The target is a TLDc domain-containing protein from Entamoeba.

Target sequence: MQQENTYLSQFPDIIKQLRQLSNLNNAQILFDSRLENWRKNESIFNEKIIGRNNIFILIHDMEGNIFGGYIKTKINKECEWIKDEEAFIFSLESNGRIMTPKSFPIKKDKSQYAILLFSKDFDYLFQIGFGYDIVVTKQNHSNNFLSGVNETSFEYGKLKYPLCGSKTFIVSRIIAIEMN

Starting minibinder sequence: MLTEKEFMELVHKELLKLLDIVDANKKQMPTEKYKQFRQQVKDFIALVEQYDEEDPEKMSKEDVIVNIGIIKEFVRHNDFMKELFDKFVNKVLN

Computed backbone of the complex, before any changes:
Amino acid sequence: MQQENTYLSQFPDIIKQLRQLSNLNNAQILFDSRLENWRKNESIFNEKIIGRNNIFILIHDMEGNIFGGYIKTKINKECEWIKDEEAFIFSLESNGRIMTPKSFPIKKDKSQYAILLFSKDFDYLFQIGFGYDIVVTKQNHSNNFLSGVNETSFEYGKLKYPLCGSKTFIVSRIIAIEMN
Amino acid sequence: MLTEKEFMELVHKELLKLLDIVDANKKQMPTEKYKQFRQQVKDFIALVEQYDEEDPEKMSKEDVIVNIGIIKEFVRHNDFMKELFDKFVNKVLN
């Protein structure tokens, strides 16, 4: 009955990079979009991460980029912003645009906008950063907007579109991982 | 039909009015909801102020429209906040 998730064994460099970025050794997969529902009105994404802290949310896009956000503080609610002064956006694979792993810390004056989880009946799954540094649509959303990035609430320096090389992306896989 | 510059100026003007309206109605919201809504309006003003017609990829009309939609969904579960934001949306999109 219980299904074994093989993500970390399929991507052994990822766990090494997450340990490096977080300084935490143990990883537990909380959500995997290939095994669990993220469709509008049916998603269990929020159920799997609410109440947890030290969470990496990883996005694999259709172009082979791997990036996401890290939320250290407990994510304890949906439809409201979570504050986190230690949140960062990261890249693990950029198709050679930048050296990885790379992290981009949240701006001090934007730390109230670390992550917003949306309800099941909303077309978006979650948003990181105001303005939206990363926004991810649900699998079967009803609007024409794609998942996207913007360089607003995190410190990117002089880099342009470091995460996926463009303003929009198509999700291939979403993984949420709790570190401890 | 508004140019992108004229659209950004309209959005900026109406956000400043919205900030005043939110403050004038502070007592009709729980204190924490008022603080969150007010701060979101302030940061939206700052976002719109990043508009530069010489660098449209930095901040475009499409980005503003997406952010309007996201905030509209954020406020949808509080009838008073929804009413205030919907009036703003109507002014800038209709």

Every structure and outcome here is a model's prediction, not something measured in an experiment.

## Candidate 1

We begin with K33R/R76E, which is far inferior to the starting design by the score. Originally, the binder's K33 in helix 2 and R76 in helix 3 form salt bridges with the target's E80 and D121. The mutant cannot be placed reliably. Arginine keeps the charge at 33, so the likelier culprit is the acid now facing D121.

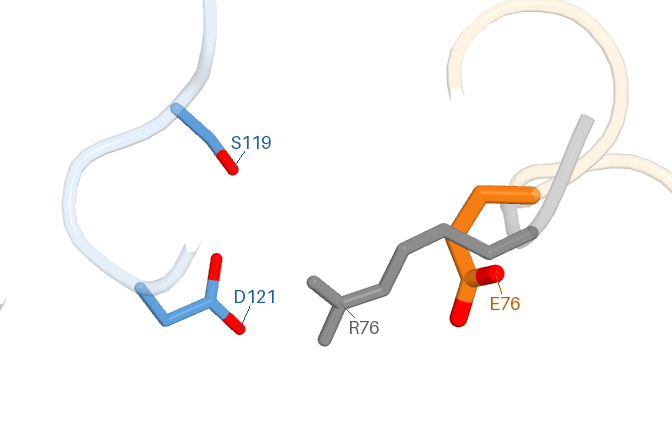
R76E near target S119 and D121, overlaid on the earlier pose, with the old side chain gray, the new one orange and target residues blue. These views use one predicted model apiece and draw its polar contacts as dashes; some don't hold up in repeat predictions, and the text doesn't count them.

## Candidate 2

L47F/E57D also scores as far inferior. The binder's L47, in helix 2, rests against target T152, while its loop residue E57 only grazes target Y161. No dependable complex emerges, perhaps because the phenyl ring needs more room than leucine does.

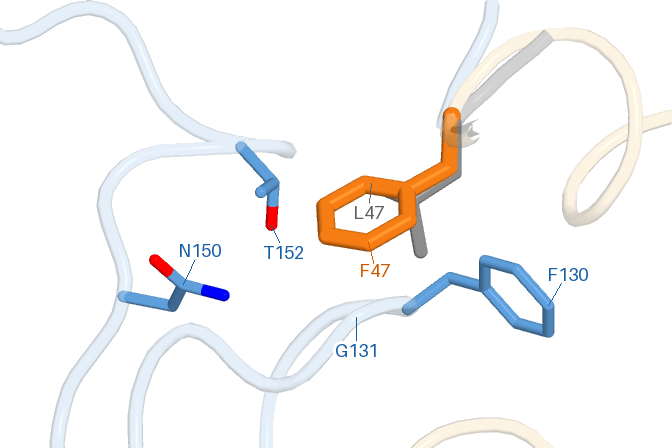
L47F overlaid on the earlier pose, beside target F130, G131, N150 and T152.

## Candidate 3

Next comes F44A/R76Y, far inferior by the score. Alanine removes the helix 2 ring that meets target F130, and tyrosine cannot replace the salt bridge to target D121. Either loss could explain why the binding mode becomes uncertain.

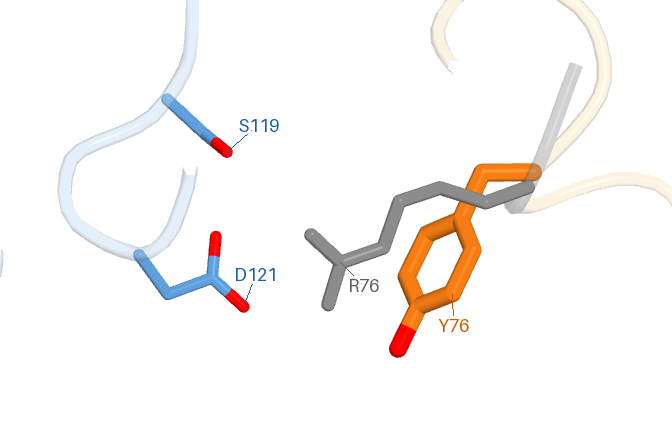
R76Y overlaid on the earlier pose, near target S119 and D121.

## Candidate 4

With Q39F/I70D, the score is again far inferior. The binder's Q39, in helix 2, has a backbone hydrogen bond with target Y113, and its I70, in helix 3, nestles among target F118, Y124, Q127 and Y132. The mutant has no trustworthy placement. Burying a charge among those rings is probably costly.

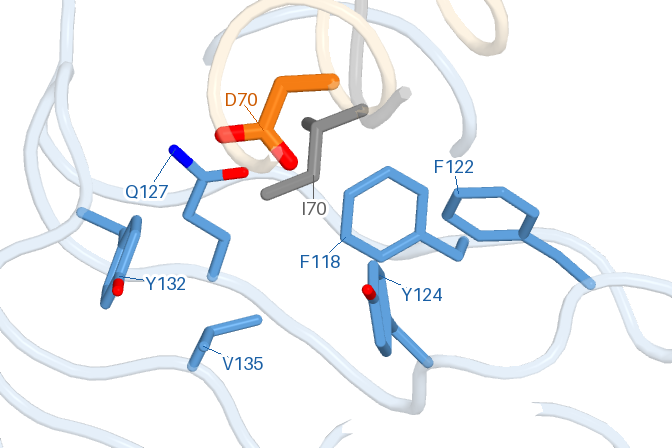
I70D overlaid on the earlier pose, amid target F118, F122, Y124, Q127, Y132 and V135.

## Candidate 5

R38N/E53P is inferior by the score. Neither binder position, in helix 2 and a loop respectively, engages the target consistently before or after. Elsewhere, binder I65 picks up target F145 and binder L47 leaves target T152, but the contacts offer no clear explanation.

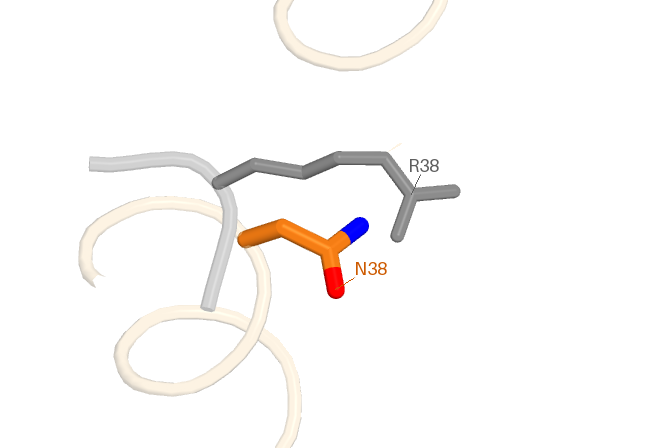
R38N, with no target residue near enough to draw.

## Candidate 6

E57D/E62Y is superior by the score and becomes the incumbent, so both mutations carry forward. Binder position 57 skims target Y161 with either acid. In helix 3, E62 has no lasting partner, whereas Y62 hydrogen-bonds to the backbone of target L146. Tyrosine's reach plausibly supplies a new anchor, although it is not tested alone.

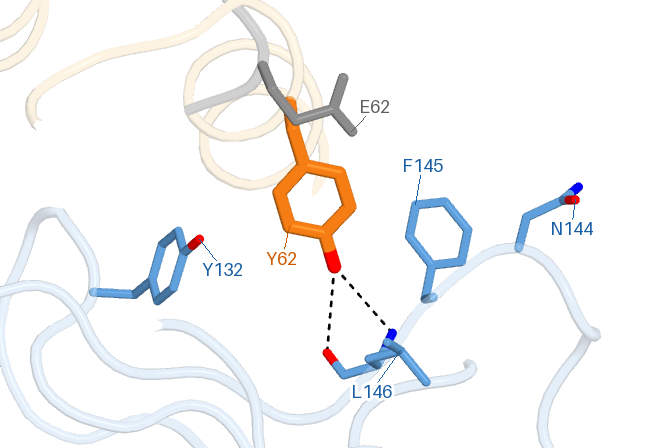
E62Y beside target Y132, N144, F145 and L146.

## Candidate 7

Against this incumbent, R38L/L47E scores as far inferior. Binder position 38 stays out of contact. L47, here only brushing target G131 and T152, becomes a glutamate that hydrogen-bonds to target N150. Meanwhile, binder Q40 and D43 both lose target Y113, suggesting that the new bond comes at the expense of helix 2's fit.

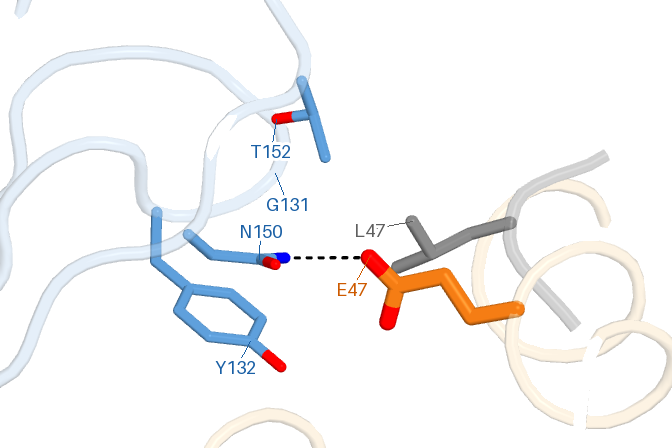
L47E with target G131, Y132, N150 and T152.

## Candidate 8

For M59F/D63S, the score is inferior. The binder's D63, in helix 3, hydrogen-bonds to target Y132 and pairs with the charge of target K167; serine merely grazes them. In the binder's loop, F59 adds faint contacts that methionine lacks, and D57 gains backbone hydrogen bonds with target Y161 and K167. These apparently cannot make up for the aspartate.

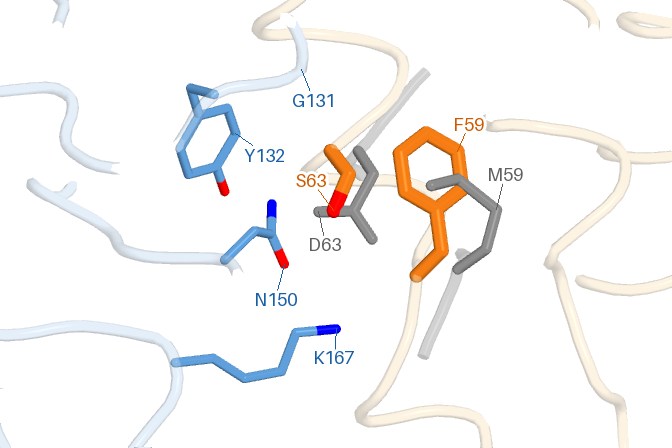
D63S and M59F near target G131, Y132, N150 and K167.

## Candidate 9

D43E/F44V proves inferior by the score. In binder helix 2, E43 keeps the salt bridge to target K110 and still lies against target Y113 and F130, but loses the hydrogen bond to Y113. Binder Q40 slips off that ring too. V44 still reaches F130, with a smaller side chain. Both mutations may loosen the fit.

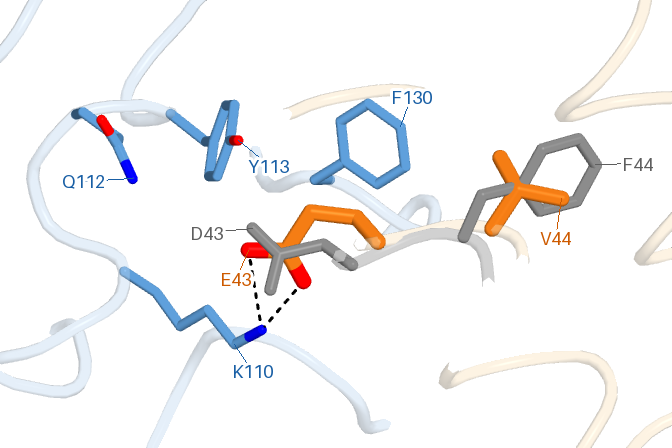
D43E and F44V facing target K110, Q112, Y113 and F130.

## Candidate 10

Now S60T/I70A, which is far superior by the score; both mutations enter the incumbent. In the binder's loop, T60 brushes target K167, where serine has no regular contact. A70 gives up isoleucine's packing against target F118, Q127 and Y132, keeping only light contacts in that area.

Look at the neighbours, though. Binder Y62 gains a hydrogen bond to target Y124 and settles against target L146, while binder D63 now presses against target Y132. A smaller residue at 70 may let helix 3 seat better.

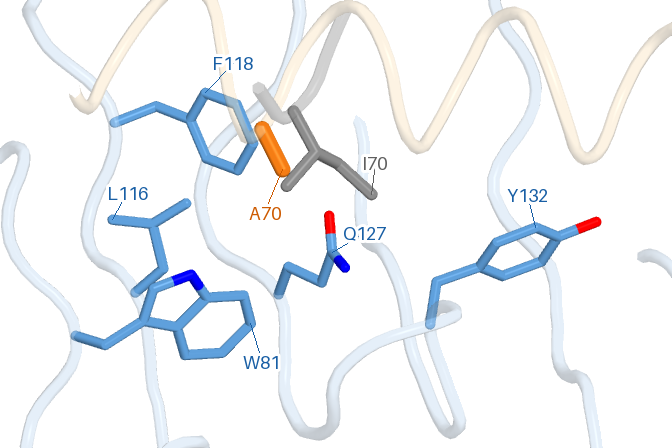
I70A among target W81, L116, F118, Q127 and Y132.

## Candidate 11

K33N/A70R is far inferior by the score, and its docking is unresolved. Asparagine removes the binder's charge opposite target E80. Arginine puts a long, charged chain where alanine just fits beside target W81, L116, F118 and Q127. As with aspartate, this site seems poorly suited to a charge.

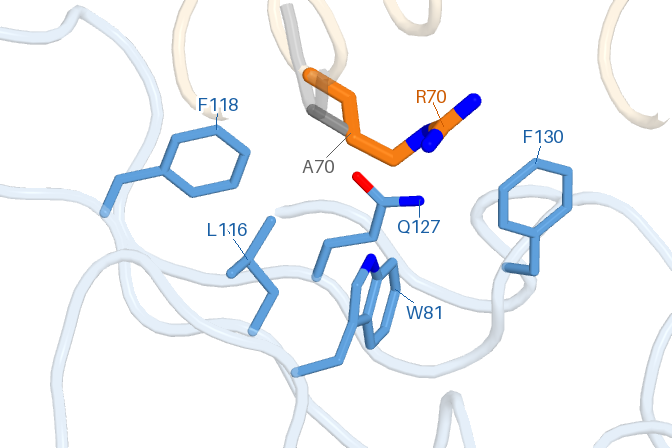
A70R with target W81, L116, F118, Q127 and F130.

## Candidate 12

The score rates K33D/D43S inferior. Binder D33 no longer reaches target E80. S43 retains the hydrogen bond to target Y113 and the packing against Y113 and F130, but cannot form a salt bridge with target K110. Binder Q40 also leaves both rings. Losing two salt bridges is a plausible cause.

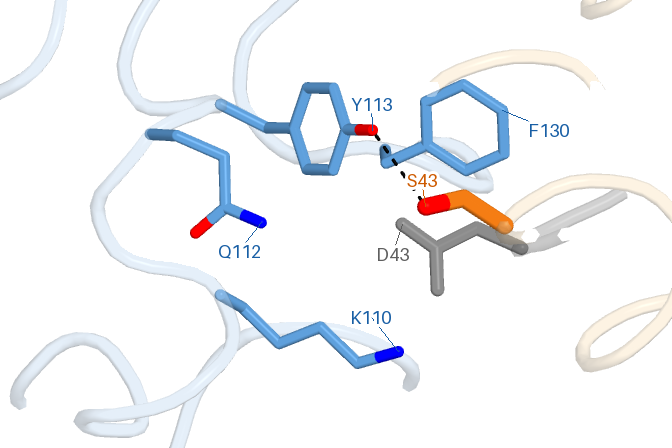
D43S beside target K110, Q112, Y113 and F130.

## Candidate 13

M59V/T60S is about level by the score, so the incumbent stays. Binder position 59 remains unengaged, and either residue at 60 skims target K167. Some hydrogen bonds appear elsewhere as binder L47 loses its packing. Since restoring serine costs little, I70A probably accounts for the earlier gain.

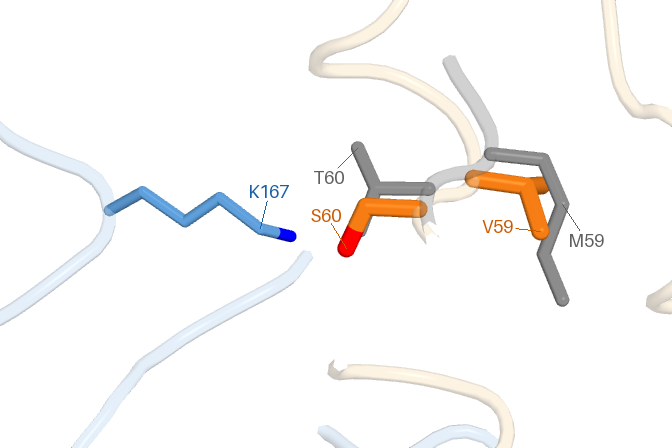
T60S and M59V near target K167.

## Candidate 14

Q40Y/E73K comes out far inferior by the score, with no reliable arrangement of the complex. In the incumbent, Q40 lies against target Y113 and F130. The binder's E73, in helix 3, rests against target F118 and F122 and hydrogen-bonds to both the side chain and backbone of target S119. Lysine cannot accept those bonds, and tyrosine may crowd position 40.

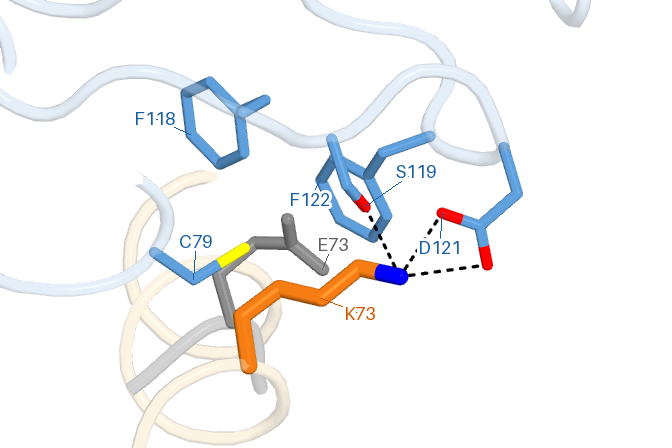
E73K with target C79, F118, S119, D121 and F122.

## Candidate 15

D43V/N67H is likewise far inferior by the score. Valine can make neither of binder D43's polar links, to target K110 and Y113. Histidine replaces the helix 3 asparagine that hydrogen-bonds to the backbone of target G131. The prediction settles on no convincing complex, and either mutation could be responsible.

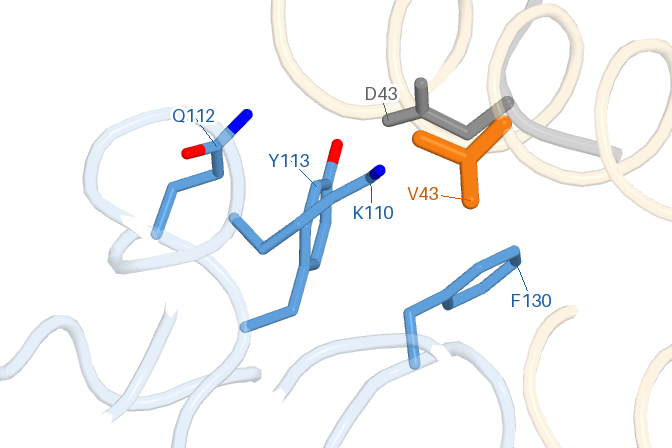
D43V facing target K110, Q112, Y113 and F130.

## Candidate 16

Take Q40R/E73T: far inferior by the score. Binder R40 keeps target Y113 but loses F130. T73 contacts target C79, L116, F118 and F122, yet forfeits the hydrogen bonds to S119. Binder Y62 also trades its Y124 bond and L146 packing for target F145. Broader packing at 73 seems a poor substitute for glutamate's polar links.

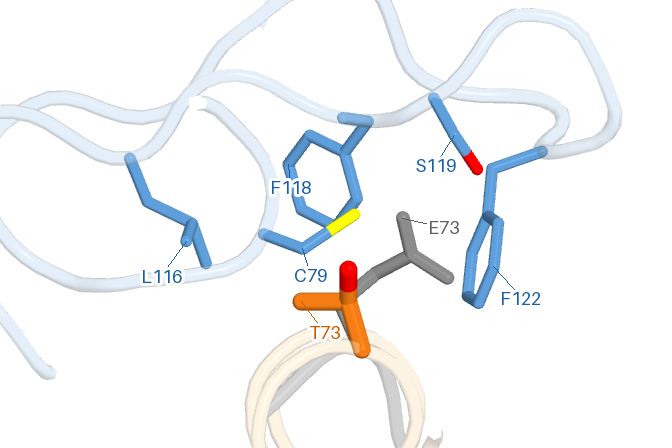
E73T among target C79, L116, F118, S119 and F122.

## Candidate 17

T60E/F74L leaves the score essentially unchanged and is not kept. Binder E60 turns a glancing contact with target K167 into a salt bridge, while position 74, in helix 3, still just brushes target C79. Binder F44, L47 and D63 each lose some packing, which may offset the new bridge.

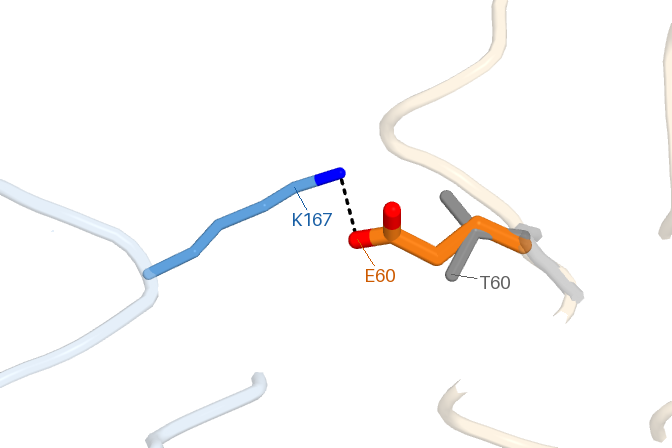
T60E beside target K167.

## Candidate 18

L16K/D79S roughly ties with the incumbent by the score and is not adopted. These binder positions, in helices 1 and 4, stay clear of the target before and after, which probably explains their tolerance.

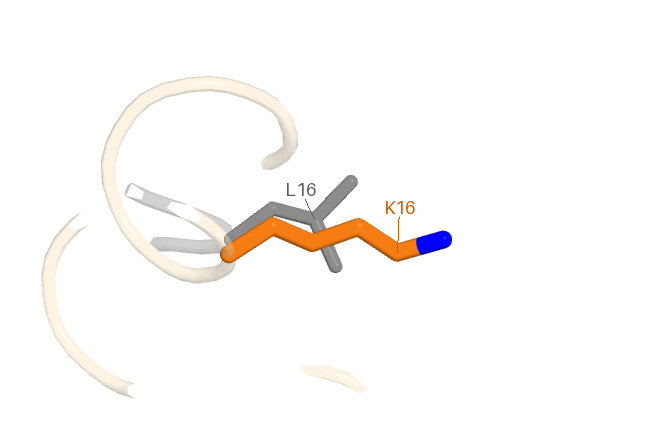
L16K, with no target residue within drawing range.

## What the predictions favor

The best design overall is candidate 10, carrying E57D/S60T/E62Y/I70A. It is far superior to the start by the score, and its interface is predicted with confidence.

Final sequence: MLTEKEFMELVHKELLKLLDIVDANKKQMPTEKYKQFRQQVKDFIALVEQYDEEDPDKMTKYDVIVNIGAIKEFVRHNDFMKELFDKFVNKVLN

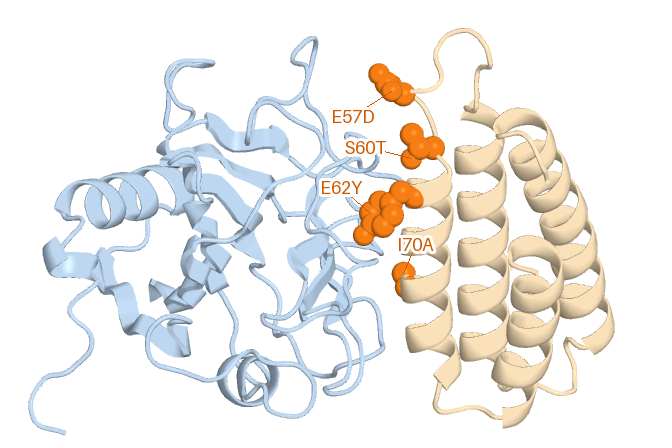
The final complex, with the target pale blue, the binder pale orange and the side chains that differ from the start as orange spheres.

Mutations come in pairs here, so individual preferences are inferences. On binder helix 2, the predictions favor a positive K33 opposite target E80, and a short acid, D43, that reaches both K110 and Y113. Binder Q40, F44 and L47 cover target F130, with glutamine also meeting Y113 and leucine meeting T152.

On binder helix 3, they favor Y62 for its reach to target Y124 and L146, an acidic D63 for Y132 and K167, and a hydrophobic V66 against Y124, Y132 and V135. Binder N67 bonds to the target's G131 backbone, E73 accepts hydrogen bonds from S119, and a positive R76 pairs with D121. Position 70 appears to suit something small and nonpolar.

The predictions argue against charge at binder position 70, extra bulk at 40, a ring or an acid at 47, smaller side chains at 44, and removing or reversing the charges at 33, 43, 63, 73 and 76. An added salt bridge or hydrogen bond is not expected to improve binding if the surrounding packing gives way.